Q: The target is a DUF2945 domain-containing protein from Nocardia: MFDKLAVGDSVAWWADSHGRGVEAHDPKAVLRSGRVVSVHHHPTEPNRVVACLVECRAPAAGVYIATIRPDQGHQPTVLTRADDH

The starting nanobody is: QVQLVESGGGLVQAGGSLRLSCAVSGRTRGVLATGWFRQAPGKEREFVAGINWFENTTYVADSAKGRFTISRDNAKNSVYLQMDSLKPEDTALYYCAAAGLVSVDERYRPSAYAYWGQGTQVTVSS

Predicted starting complex, target first:
């Protein structure tokens, strides 16, 4: 899942109020979404993504950067691929 | 726990139009994607069009591009397929399907969708 993320992709995931990844059916689950701005790989395992920075928009907070990580339980879904014109 | 009810099918002459409706009810909190699939006798189910509920991003199969439009009425939890310039090869049983998040790579696959309606028949005469 993380291995398929690319800069410019639109992604969504479920998280709790502390930003930990949770399942969609979790009562604490809140849908998060945004556009991938960077993808970070493990220093010795080049195919292993360890973090992804996502530019998000929220009504109250405006634009902010979220970090999604496999070790925090995030399970991002790619909704739209970047258009590489 | 999620129920999908299709309506709007029927018989129409080639070149005509139909509007299919899919009413989504039940425990809909986790439903974020709806798609239309169709199946002609002796053929596999194929993706027609889909919509992401939270971004209202739409996707249409190449065979329907420029002719079919998918839309959603948030207030009614309903999804519509406007079918214009209908051809005899559009004749099929049309199914509404629903899921949570569906990735760009999976949205054309029936296995990505957990809930299905009973289907509504569309028949296009020449």

A: All structures here are modeled, so every effect on binding is a prediction, not a measurement.

Q: Numbering each chain sequentially, binder E55 grazes target S10, L79 and T80, binder D105 forms a salt bridge with target R81, and binder R109 has no steady contact. What's the likely effect of E55Q+D105Y+R109K?

A: Likely a gain in binding, making this the best design so far. Q55 rests on target L79 and Y105 on K4, V78 and R81, though binder R29 loses a hydrogen bond to the target's A29 backbone. Broader packing may outweigh the salt bridge, but no single replacement can be credited.

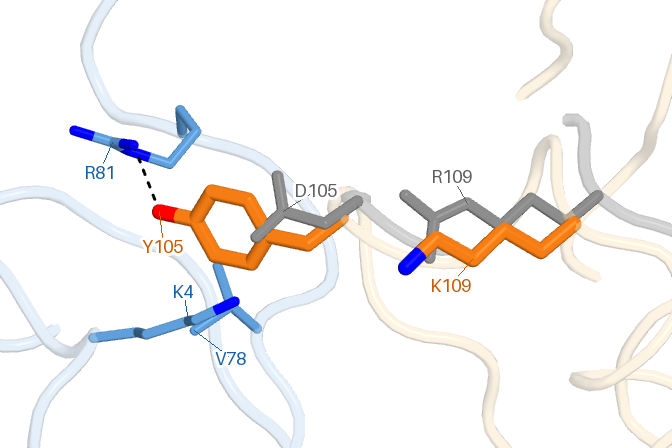
D105Y+R109K with target K4, V78 and R81, showing old side chains in gray, new ones in orange and target residues in blue. Throughout, dashed lines are the polar contacts of just the one model drawn; the text counts only contacts that most of the models share.

Q: Binder L32 lies against target W14, and binder S103 brushes target T77 and V78. Is binding preserved, improved, or reduced following L32F+S103D?

A: Greatly reduced, by prediction. F32 adds target L31, D103 meets T77 and hydrogen-bonds to the V78 backbone, and binder T57 reaches target T80. However, Q55 leaves target L79 and Y105 leaves V78, so the additions may disturb more useful packing.

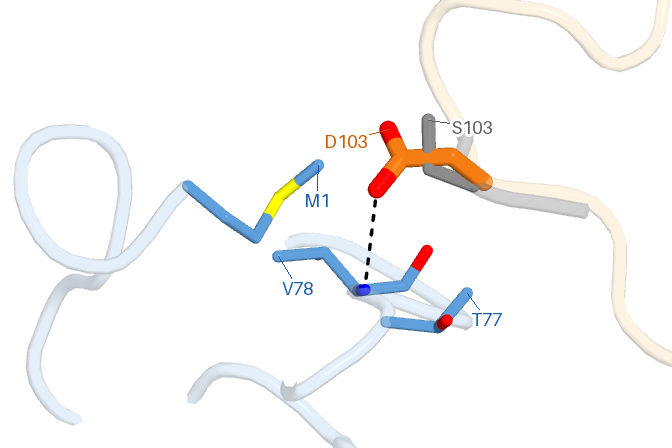
S103D with target M1, T77 and V78.

Q: Binder F54 covers target L31, S33 and L79, while binder Y59 has no steady contact and S103 only light ones. Does F54L+Y59I+S103N compromise recognition?

A: Yes, predicted recognition is compromised. L54 keeps only target L31, and I59 and N103 add nothing. Binder L32 shifts from target W14 to L31, Q55 trades target L79 for a hydrogen bond to S10, and Y105 loses target V78, although binder V104 gains L79. Leucine may cover this patch less well than the ring.

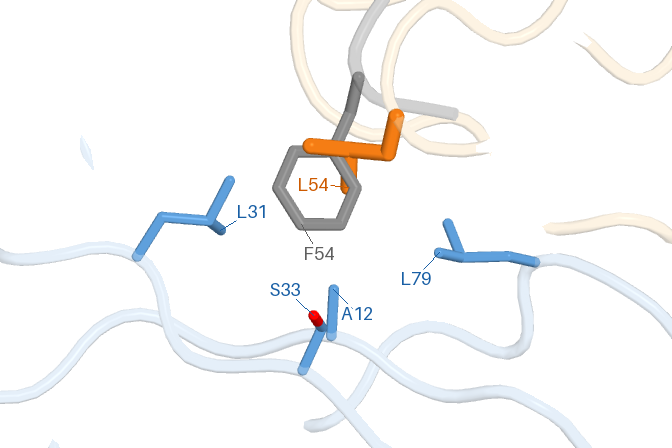
F54L with target A12, L31, S33 and L79.

Q: Binder L32 contacts target W14, S103 skims target T77 and V78, and binder R107 skims target L79 and D84. Any binding benefit from L32V+S103T+R107A?

A: None. It's a large predicted liability, with no reliable bound arrangement to inspect. The shorter valine might fail to reach W14, but the other replacements could also matter.

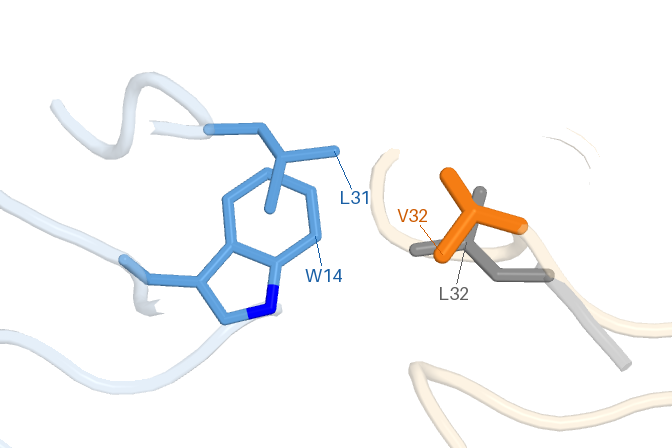
L32V with target W14 and L31.

Q: Binder Q55 meets target L79, S103 sits lightly on the target, and Y105 spans target K4, V78 and R81. Quick sanity check on Q55N+S103A+Y105V: gain, loss, or wash?

A: A large predicted loss. The nanobody cannot be placed with confidence. All three side chains shrink, plausibly giving up packing around target V78 and L79.

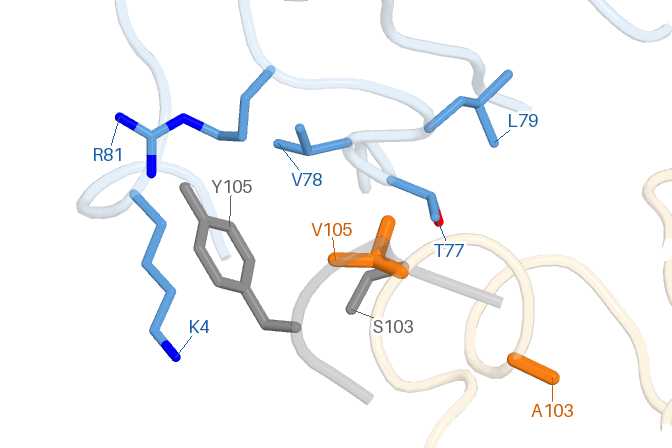
Y105V+S103A laid onto the earlier design's pose, with target K4, T77, V78, L79 and R81.

Q: Binder R29 grazes target P27 and A29, F54 covers target L31, S33 and L79, and S103 grazes target T77 and V78. What's the likely effect of R29F+F54V+S103D?

A: Likely no real change, so the best design so far stands. F29 reaches target W14, V54 keeps only L79, and D103 stays peripheral. Binder L32 and T57 gain target L31 and T80 respectively, Q55 hydrogen-bonds to target S10, and Y105 loses target K4 and V78. The new aromatic contact may offset the losses.

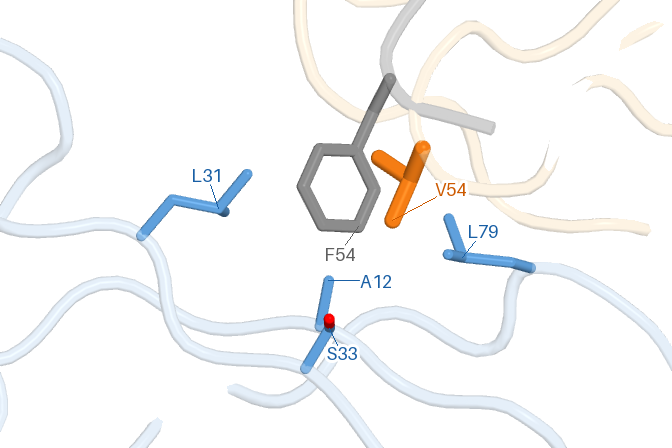
F54V with target A12, L31, S33 and L79.

Q: Beside the lightly engaged binder S103, V104 shares a backbone hydrogen bond with target V78 and nestles against V78 and R81. Binder Y105 touches both, plus target K4. Is binding preserved, improved, or reduced following S103H+V104E+Y105D?

A: Sharply reduced in the prediction, and no dependable complex emerges. Two carboxylates probably suit the nonpolar V78 poorly, even with positive R81 nearby.

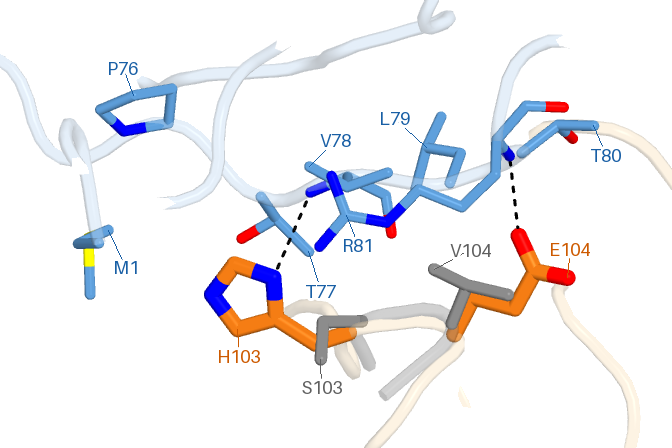
V104E+S103H with target M1 and P76 through R81.

Q: Binder F54 rests on target L31, S33 and L79, binder Y59 has no stable partner, and S103 brushes target T77 and V78. Does F54S+Y59M+S103F compromise recognition?

A: Yes, severely, by prediction, and the binding position becomes uncertain. Serine may leave the hydrophobic patch uncovered, while F103 may crowd the target strand.

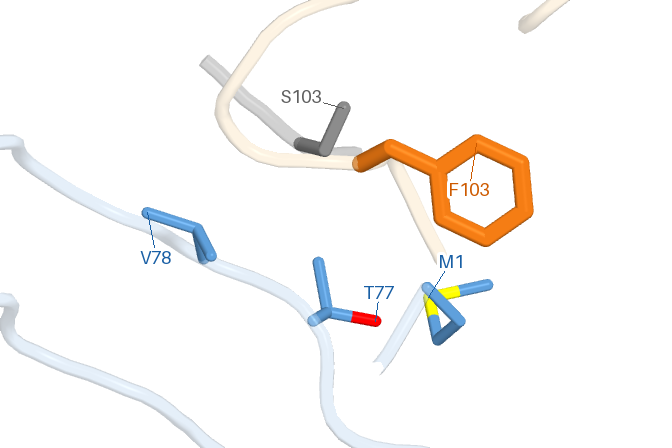
S103F laid onto the earlier design's pose, with target M1, T77 and V78.

Q: In the binder's CDR3 loop, G100 makes no steady contact, and V102 skims target T77, V78 and L79. Any binding benefit from G100P+V102P?

A: Yes, a predicted benefit, and both replacements carry forward. P100 meets target A24, while P102 just grazes T77. Binder R29 settles against target P27, and binder L101 trades target A12 for L79. Proline restricts the backbone, so the pair may hold the loop in a shape that fits.

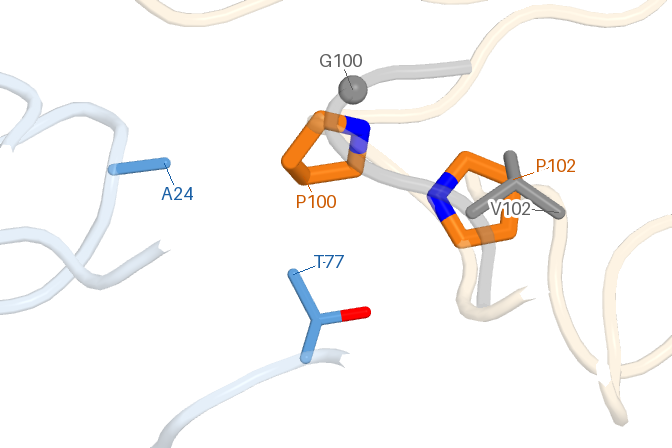
G100P+V102P with target A24 and T77.

Q: Binder T34, Y108 and A112 all lack steady target contacts. Is T34S+Y108R+A112G a gain, loss, or wash?

A: A predicted gain, and this variant becomes the best design so far. The new residues make no steady contact either, and binder L101 loses target L31. The contacts don't explain the improvement.

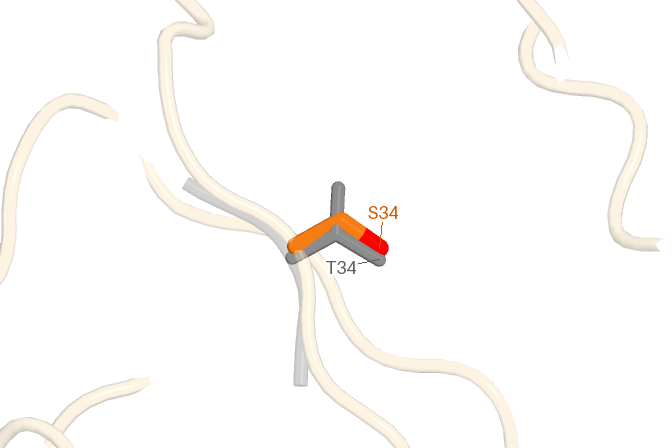
T34S, with no target residue close enough to draw.

Q: Binder G30 grazes target W14 and A24, while binder Q55 leans on target L79 and R107 brushes it. What's the likely effect of G30M+Q55W+R107Y?

A: Likely a large loss in binding, with no trustworthy placement. Methionine and tryptophan may be too bulky here, or the CDR1 loop may need glycine's flexibility.

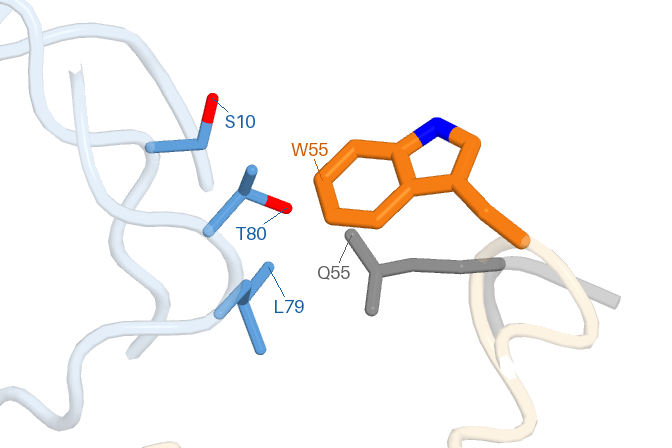
Q55W with target S10, L79 and T80.

Q: Binder S103 skims target T77 and V78, and binder V104 holds target V78 and R81. Is binding preserved, improved, or reduced following S103V+V104H?

A: Predicted binding is greatly reduced, and the new contacts are uncertain. The larger, more polar histidine may fit poorly and unsettle the backbone pairing with V78, though V103 could contribute.

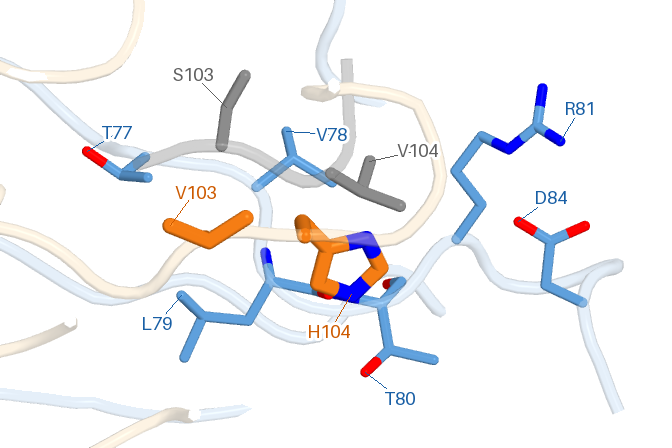
S103V+V104H laid onto the earlier design's pose, with target T77 through R81 and D84.

Q: Binder G30 brushes target W14 and A24, F54 covers target L31, S33 and L79, and Q55 shares L79. Does G30D+F54R+Q55K compromise recognition?

A: Yes, predicted recognition suffers badly, leaving no convincing complex. Burying charges against the target's leucines would probably be costly.

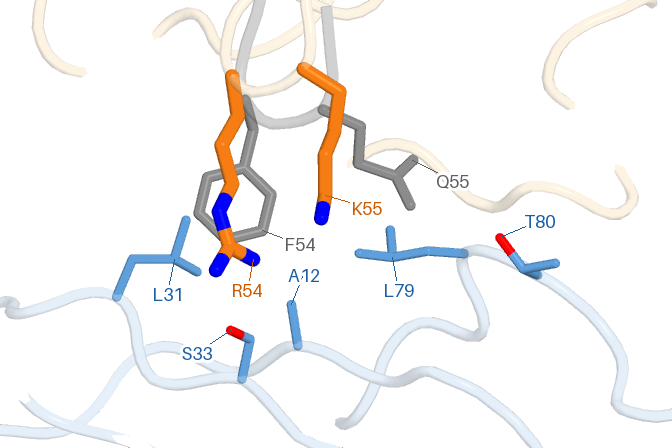
F54R+Q55K laid onto the earlier design's pose, with target A12, L31, S33, L79 and T80.

Q: Binder Q55 and L101 both press against target L79, which binder R107 grazes. Any binding benefit from Q55M+L101P+R107D?

A: None. It's a major predicted liability, without a settled binding position. A third consecutive proline may distort CDR3 while removing leucine's hydrophobic contact.

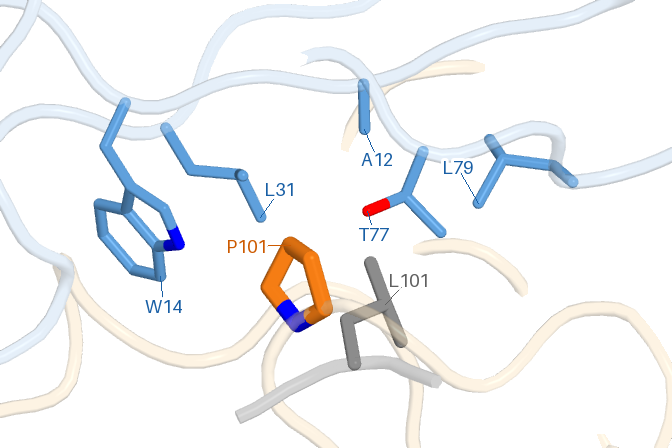
L101P with target A12, W14, L31, T77 and L79.

Q: Binder L32 sits against target W14, and binder F54 against target L31, S33 and L79. Quick check on L32E+F54N: gain, loss, or wash?

A: A heavy predicted loss, with no credible bound geometry. Both hydrophobic side chains become polar, probably a poor match for this largely nonpolar surface.

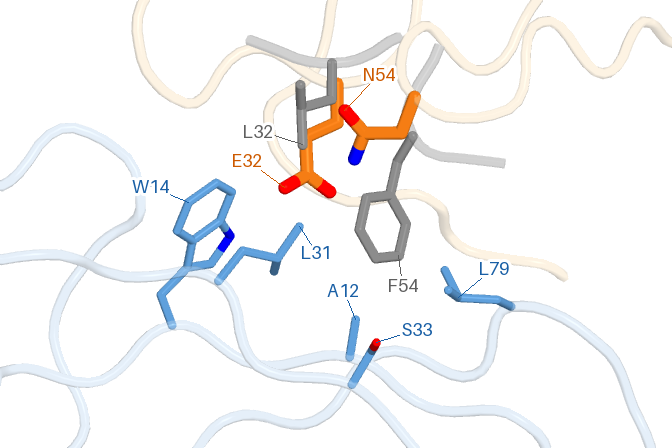
L32E+F54N laid onto the earlier design's pose, with target A12, W14, L31, S33 and L79.

Q: Binder L101 contacts target L79, and binder S103 lightly touches target T77 and V78. What's the likely effect of L101F+S103D?

A: Likely a large loss in binding, and the interface is too uncertain to describe. The rigid ring may not fit leucine's space, although its effect can't be separated from aspartate's.

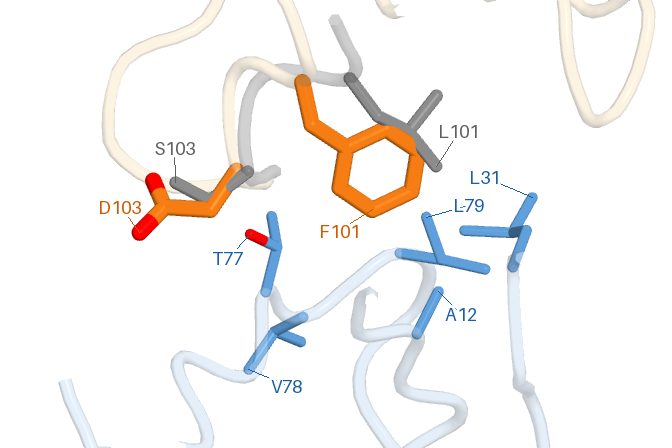
L101F+S103D with target A12, L31, T77, V78 and L79.

Q: Binder F54 spans target L31, S33 and L79, while binder S103 skims target T77 and V78. Is binding preserved, improved, or reduced following F54L+S103D?

A: Greatly reduced, by prediction. D103 sits more firmly against target T77 and V78, but L54 retains only L31. The closer contact apparently cannot repay the ring's lost coverage, and the charge may carry its own cost.

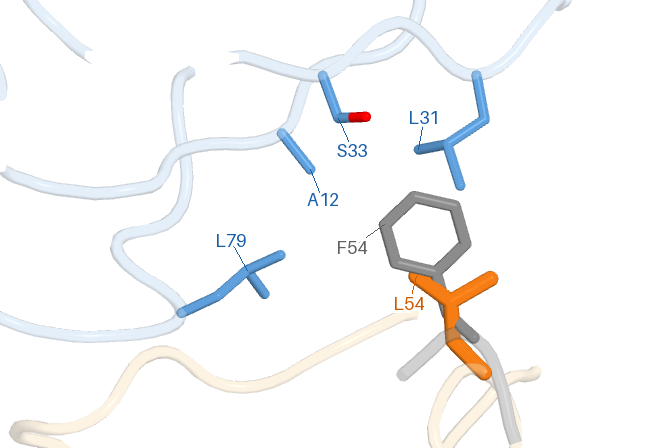
F54L with target A12, L31, S33 and L79.

Q: Which design comes out best overall?

A: The one combining E55Q+D105Y+R109K, G100P+V102P and T34S+Y108R+A112G. It is predicted to bind far better than the start, with moderate confidence in the modeled interface.

Its sequence is: QVQLVESGGGLVQAGGSLRLSCAVSGRTRGVLASGWFRQAPGKEREFVAGINWFQNTTYVADSAKGRFTISRDNAKNSVYLQMDSLKPEDTALYYCAAAPLPSVYERRKPSGYAYWGQGTQVTVSS

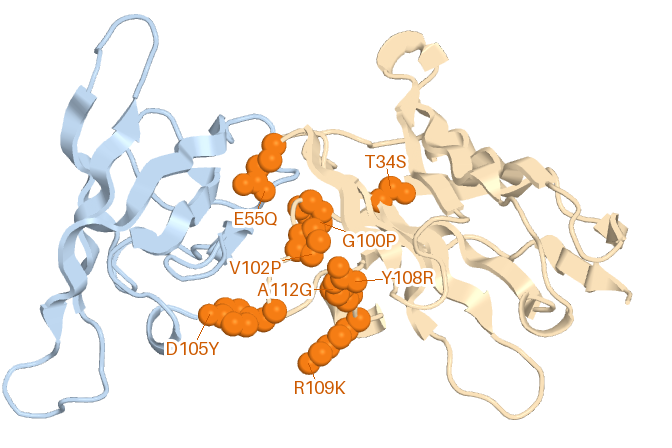
The whole final complex, with the target pale blue, the binder pale orange and side chains that differ from the start as orange spheres.

Q: What does this target want from a binder?

A: The predictions favor hydrophobic coverage of its strands: binder L32 on target W14, F54 across target L31, S33 and L79, and L101 with neutral Q55 on target L79. They also favor compact V104, backbone-paired with target V78, and aromatic Y105 against target K4, V78 and R81. Prolines at binder 100 and 102 suit CDR3, with P100 on target A24, while binder R29 lies against target H25 and P27.

The predictions discourage charged or small polar residues at binder 32 and 54, acids at 104 and 105, and proline or phenylalanine at 101. No variant replacing binder S103 improves predicted binding, and losing F54 breaks even only in the variant that adds a ring at 29. Because the replacements come in groups, these preferences for individual positions remain inferences.